# Mutating a nanobody against ribonuclease VapC

The target was ribonuclease VapC from Actinomycetota: MGCHADSSWLIALLDSEDLHHAEAVTQFERLGIAPAISALSLCELLSSFEIRRREKLRRLSEAFEPVIPVDAEIAARGAEIRVEHRLSLGDAIIIASALIHDTELLTFDKKMQNVFERLK

The starting nanobody, numbered sequentially along its chain: EVQLVESGGGLVQAGGSLGLSCSASGLTVNTLGMGWYRQAPGKQREFVARINGAGDTKYADTVKGRFTISRDNAKNTVYLQMNSLKPEDTAVYYCSSLDYSLREYWGQGTLVTVSS

All structures and outcomes here are model predictions, and none was checked by experiment.

## CDR2 and CDR3 around the target's Phe28

The first candidate, with tryptophan in place of Ala54 (CDR2) and aspartate in place of Ser97 (CDR3), was strongly disfavored by the calculation. Ala54 had nestled against the target's Phe28 and Ile33, hydrogen bonding backbone to backbone with Gly32, while Ser97 had no steady partner. The variant could not be placed reliably, perhaps because an indole crowded that close approach.

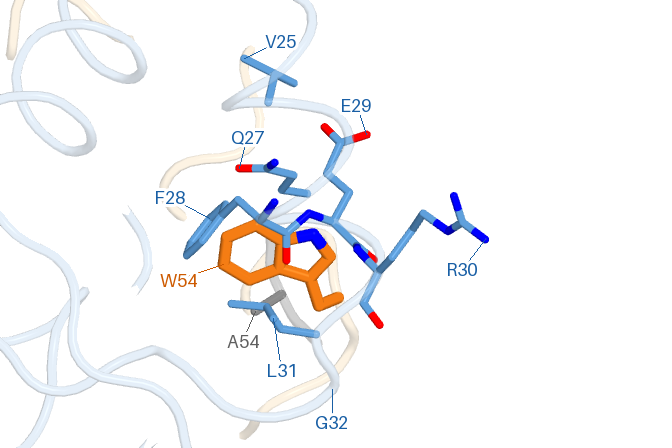
Tryptophan in place of Ala54, overlaid on the parent's pose near target Phe28 and Gly32, with the old side chain gray, the new orange and the target blue. Each close-up shows one of several predicted models, with close polar atoms joined by dashes; the discussion ignores those that don't recur across predictions.

Phenylalanine in place of Leu98 with asparagine in place of Tyr100, both in CDR3, was predicted to be very damaging. Leu98 had rested on the target's Arg59, and Tyr100 had covered Leu13, Val25 and Phe28. No dependable pose emerged; a small amide probably suited that hydrophobic patch poorly.

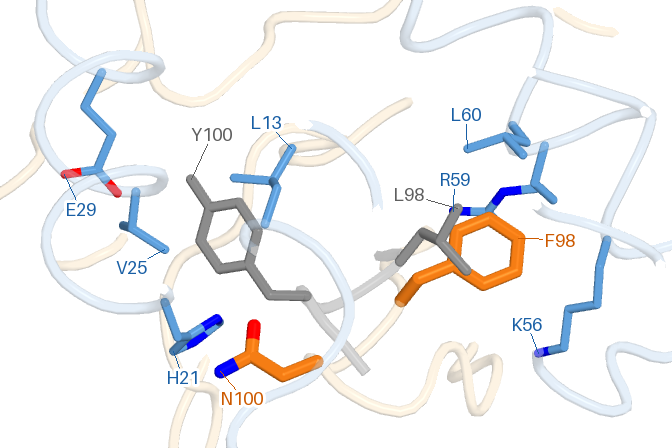
Asn100 and Phe98 overlaid on the parent's pose, near target Leu13, Val25 and Arg59.

Histidine in place of Ala54 plus tyrosine in place of Arg103 (CDR3) was also heavily disfavored, leaving the binding mode uncertain. Arg103 had made no lasting contact, so suspicion fell on a ring replacing the methyl beside the target's Phe28.

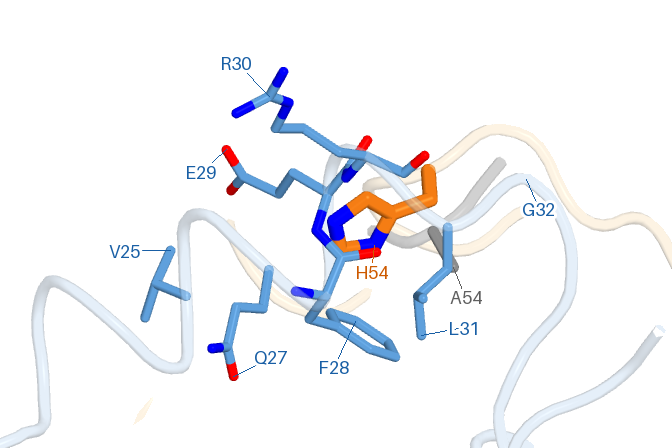
His54 overlaid on the parent's pose, near target Phe28 and Gly32.

## CDR1 and the surface around the target's Glu62

Leucine in place of Gly33 (CDR1) with asparagine in place of Ser101 (CDR3) was predicted to be advantageous, and became the parent. Leu33 reached the target's Glu62, where glycine had offered nothing. Ser101 had only grazed the target's Leu14, whereas Asn101 hydrogen bonded to Ser16. The binder's Tyr100 also gained His21, although its Leu32 lost Leu14 and its Glu104 lost a salt bridge to Arg58. Either mutation could have supplied the benefit.

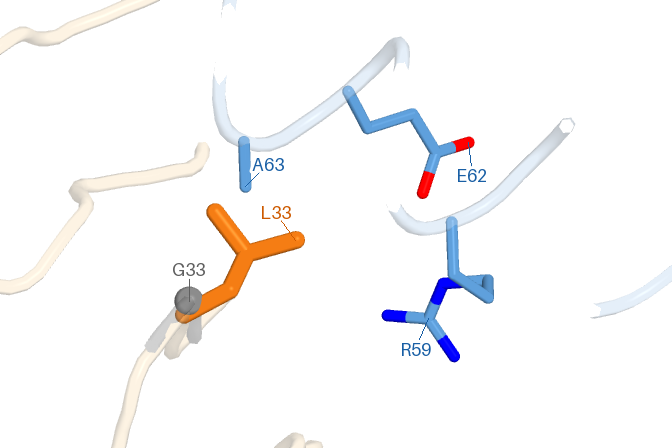
Leucine in place of Gly33, beside target Arg59, Glu62 and Ala63.

Next came isoleucine in place of Leu33, leucine in place of Asn52 (CDR2) and methionine in place of Leu98. The calculation favored this trio, and it was carried forward. Ile33 touched the target's Ala63 as well as Glu62. Asn52 had met Phe28 and hydrogen bonded to the Ala63 backbone, while Leu52 simply leaned on Ala63. Met98 stayed against Arg59, and the binder's Arg50 lost its contacts with Glu62 and Glu65. Extra nonpolar cover over Ala63 may have outweighed those losses.

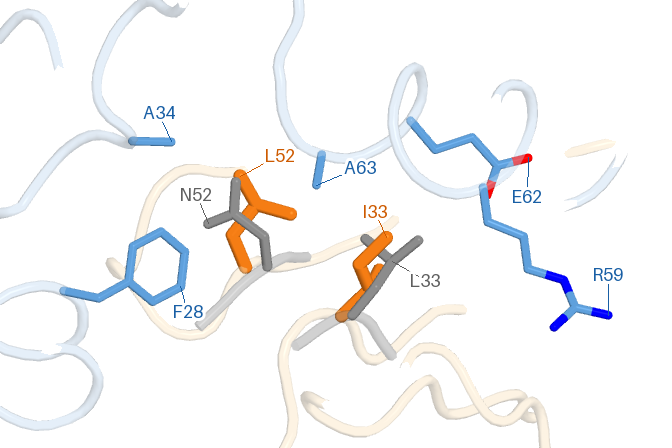
Leu52 and Ile33 near target Phe28, Glu62 and Ala63.

Alanine in place of Leu32 (CDR1) with asparagine in place of Leu52 was predicted to be severely damaging, and gave no credible placement. Leu32 had lain against the target's Phe28, Ala63 and Phe64, and Leu52 against Ala63. Since earlier parents had accommodated Asn52, shortening Leu32 seemed the likelier cause.

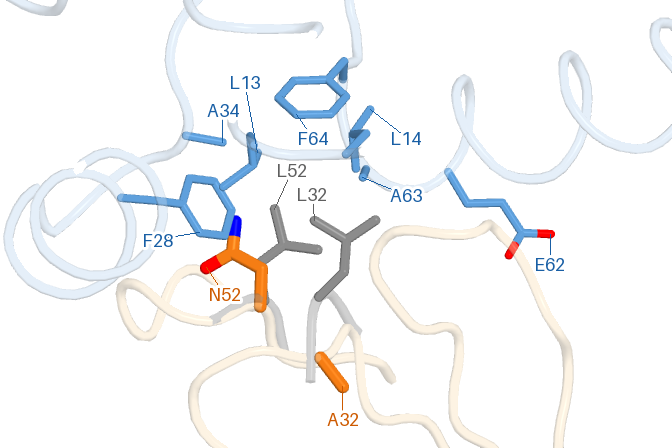
Ala32 and Asn52 overlaid on the parent's pose, near target Phe28, Ala63 and Phe64.

Leucine in place of Ile33 with glycine in place of Ser96 (CDR3) was favored, giving a new parent. Leu33 kept the target's Glu62 but gave up Ala63, and Gly96 just brushed Arg59, where serine had made no steady contact. The binder's Tyr37 and Ser97 backbone now hydrogen bonded to Arg59, and its Leu52 reached Phe28, while Ala54 lost Ile33 and Tyr100 lost His21. Removing the serine side chain may have let Arg59 settle in, though that mutation was not isolated.

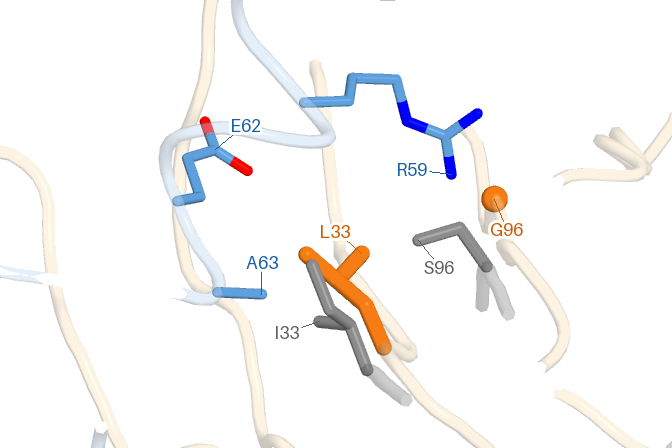
Leu33 and Gly96 beside target Arg59, Glu62 and Ala63.

## CDR3 and the patch around the target's Leu13 and Leu14

Leucine in place of both Arg50 (CDR2) and Tyr100 was strongly disfavored, with no trustworthy pose. In the parent, Arg50 hydrogen bonded to the target's Glu62 backbone, while Tyr100 spanned Leu13, Val25, Phe28 and Glu29 and hydrogen bonded to that glutamate. Leucine side chains could supply neither bond.

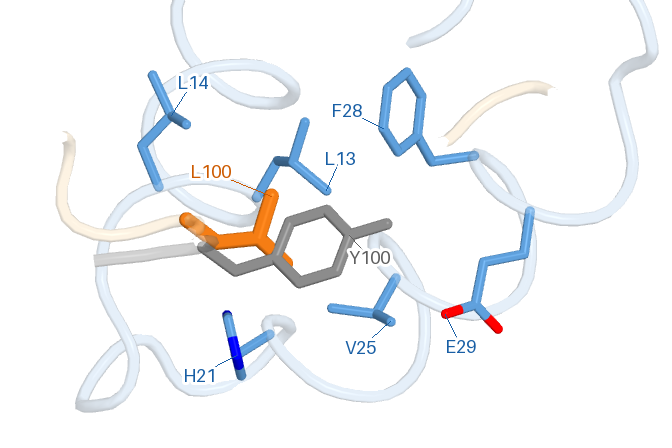
Leu100 among target Leu13, Val25, Phe28 and Glu29.

Valine in place of Ala54 with isoleucine in place of Tyr100 was predicted to do major damage. The pose was again unresolved. Branching may have disturbed the backbone pairing with the target's Gly32, and isoleucine lacked the ring and hydroxyl that had reached Glu29.

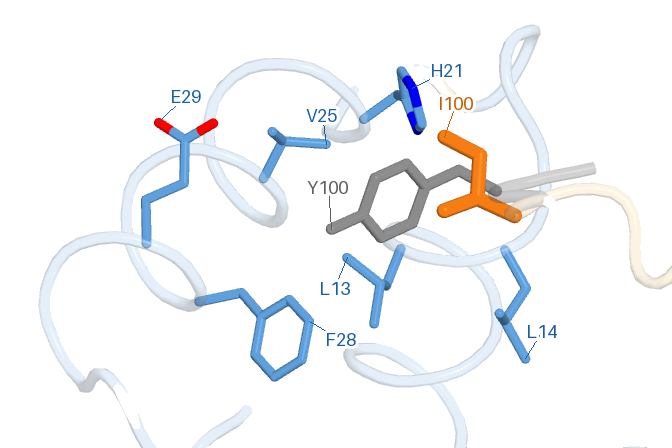
Ile100 near target Val25, Phe28 and Glu29.

The calculation went heavily against aspartate in place of Ser97 combined with alanine in place of Tyr100, and found no reliable arrangement. Ser97 had bonded to the target's Arg59 through its backbone, so a carboxylate was no guaranteed gain, and alanine would have left the Leu13 patch largely bare.

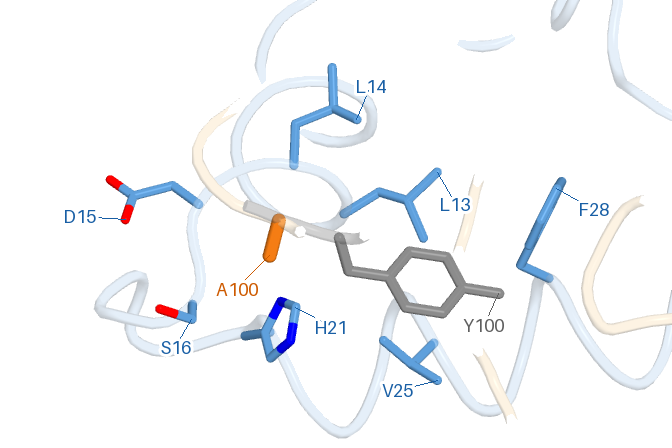
Ala100 near target Leu13, Val25 and Phe28.

Asparagine in place of Arg50 with methionine in place of Tyr100 was likewise deeply disfavored and could not be positioned with confidence. Asparagine may have been too short to reach the target's Glu62 backbone, and flexible methionine could imitate neither tyrosine's flat face nor its hydroxyl.

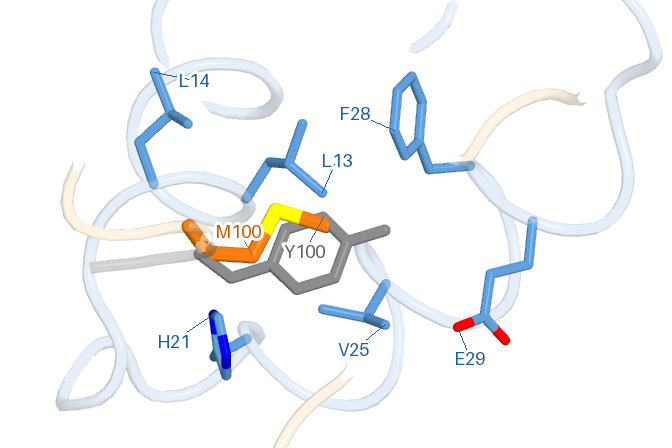
Met100 near target Leu13, Phe28 and Glu29.

Valine in place of Ser97, threonine in place of Asn101 and tyrosine in place of Leu102 were together predicted to be highly damaging. Besides Ser97's bond to the target's Arg59, this put at risk Asn101's hydrogen bonds to Ser16 and Leu102's fit against Leu14, Phe49 and Leu60, with its backbone bond to Lys56. Tyrosine may have been too bulky there, but without a settled pose the cause stayed open.

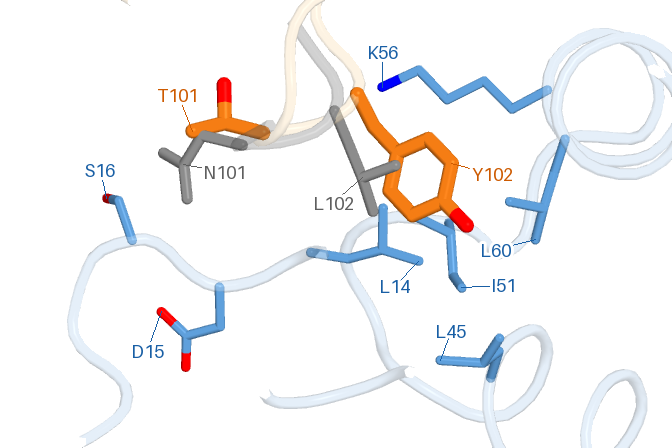
Tyr102 and Thr101 near target Leu14, Ser16, Lys56 and Leu60.

## Positions facing the target's Glu62, Glu29 and Ser16

Glutamine in place of Leu33, tryptophan in place of Lys58 (CDR2) and proline in place of Gly96 made a strongly disfavored candidate with no clear binding mode. It gave up leucine's nonpolar contact with the target's Glu62 and lysine's salt bridge to Glu65, while proline may have strained the backbone near Arg59.

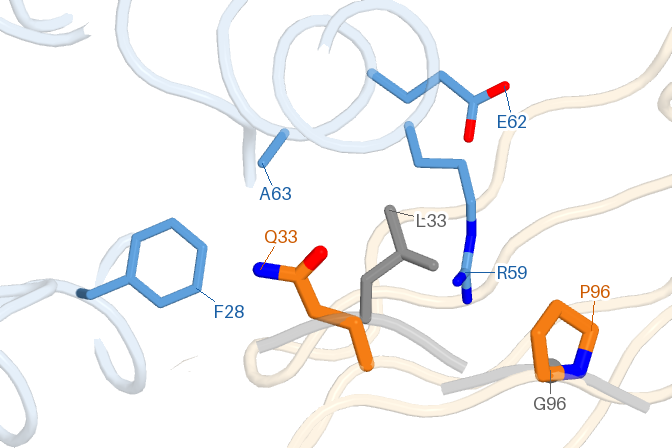
Gln33 and Pro96 overlaid on the parent's pose, near target Arg59 and Glu62.

Aspartate in place of Gly53 (CDR2) with glycine in place of Asn101 was predicted to be very damaging, although this time a pose held. Gly53 had skimmed the target's Phe28 and Glu29; Asp53 pressed on both, setting its negative charge beside Glu29's. Gly101 lost the Ser16 hydrogen bonds and only grazed Leu14 and Lys56. The binder's Ser97 also lost its bond to Arg59. Repulsion and missing hydrogen bonds probably outweighed the packing gained elsewhere, such as Leu33 against the target's Ala63.

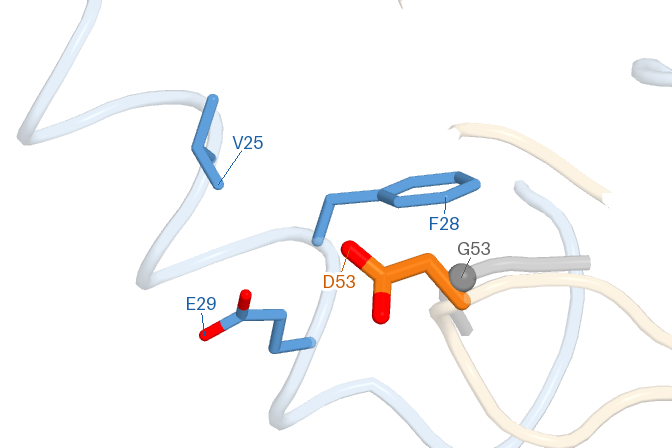
Aspartate in place of Gly53, beside target Val25, Phe28 and Glu29.

Asparagine in place of Leu32 plus histidine in place of Gly53 was sharply disfavored, and its placement was unreliable. Leu32 had sat among the target's Leu14, Phe28 and Ala63, likely a poor home for an amide, and histidine may have lacked room beside Phe28 and Glu29.

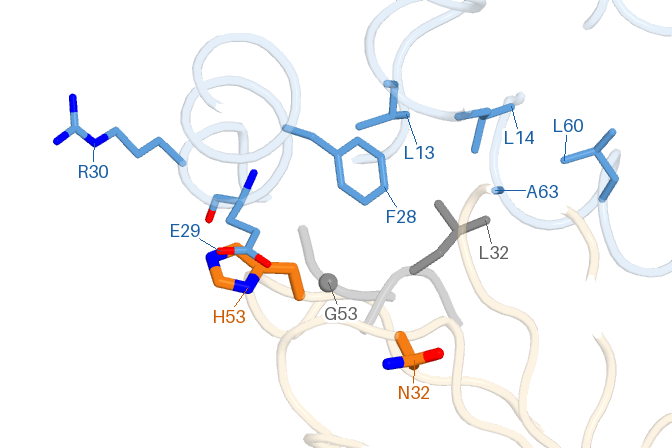
Asn32 and His53 overlaid on the parent's pose, near target Leu14, Phe28 and Glu29.

For proline in place of Leu52 with histidine in place of Asn101, the predicted damage was again large, and no firm pose resulted. Proline could have distorted CDR2 where leucine met the target's Phe28, Ala34 and Ala63, and histidine may not have reproduced asparagine's bonds to Ser16.

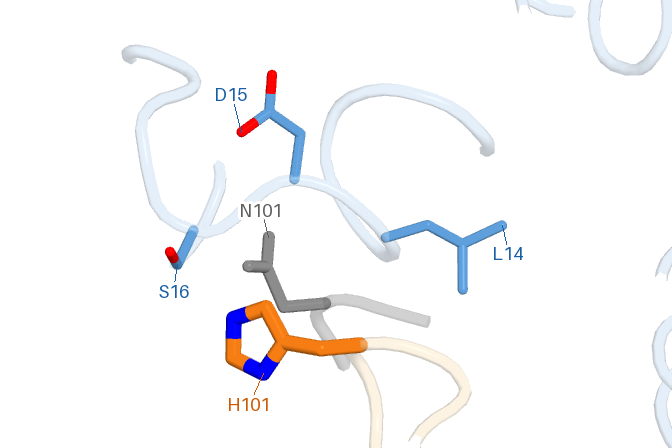
His101 near target Leu14, Asp15 and Ser16.

## What VapC wants from a binder

The best design differed from the start by Leu33, Leu52, Gly96, Met98 and Asn101. The calculation favored it by a wide margin and modelled its interface confidently.

Its sequence: EVQLVESGGGLVQAGGSLGLSCSASGLTVNTLLMGWYRQAPGKQREFVARILGAGDTKYADTVKGRFTISRDNAKNTVYLQMNSLKPEDTAVYYCGSMDYNLREYWGQGTLVTVSS

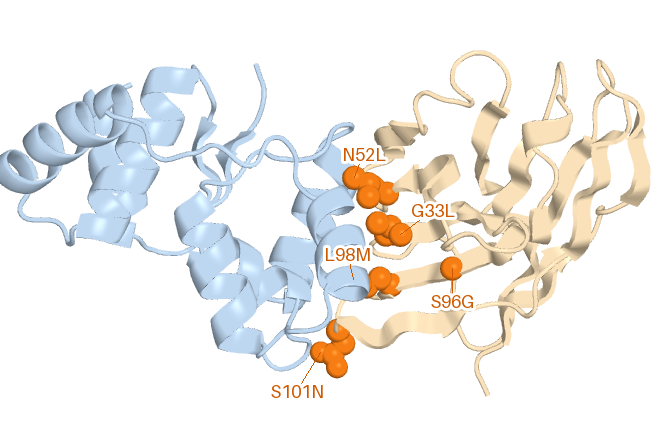
The final complex, with the target pale blue, the binder pale orange and side chains differing from the start as orange spheres.

Mutations always came in groups, so individual preferences were inferred. The predictions favored a hydrophobic center: the binder's Leu32 and Leu52 around the target's Phe28 and Ala63, Leu102 against Leu14, Phe49 and Leu60, and Met98 against Lys56 and Leu60. They favored tyrosine at binder position 100, covering Leu13 and Val25 while hydrogen bonding to Glu29, and leucine or isoleucine at 33, against Glu62.

Around that center, they favored polar partners: the binder's Asn101 for the target's Ser16, Arg50 for the Glu62 backbone, Lys58 for Glu65, and Tyr37 and the Ser97 backbone for Arg59. Small residues suited binder positions 53, 54 and 96.

The predictions argued against enlarging the binder's Gly53 or Ala54, shrinking Leu32 or making it polar, replacing Tyr100 or Asn101, putting proline at 52 or 96, and placing negative charge beside the target's Glu29.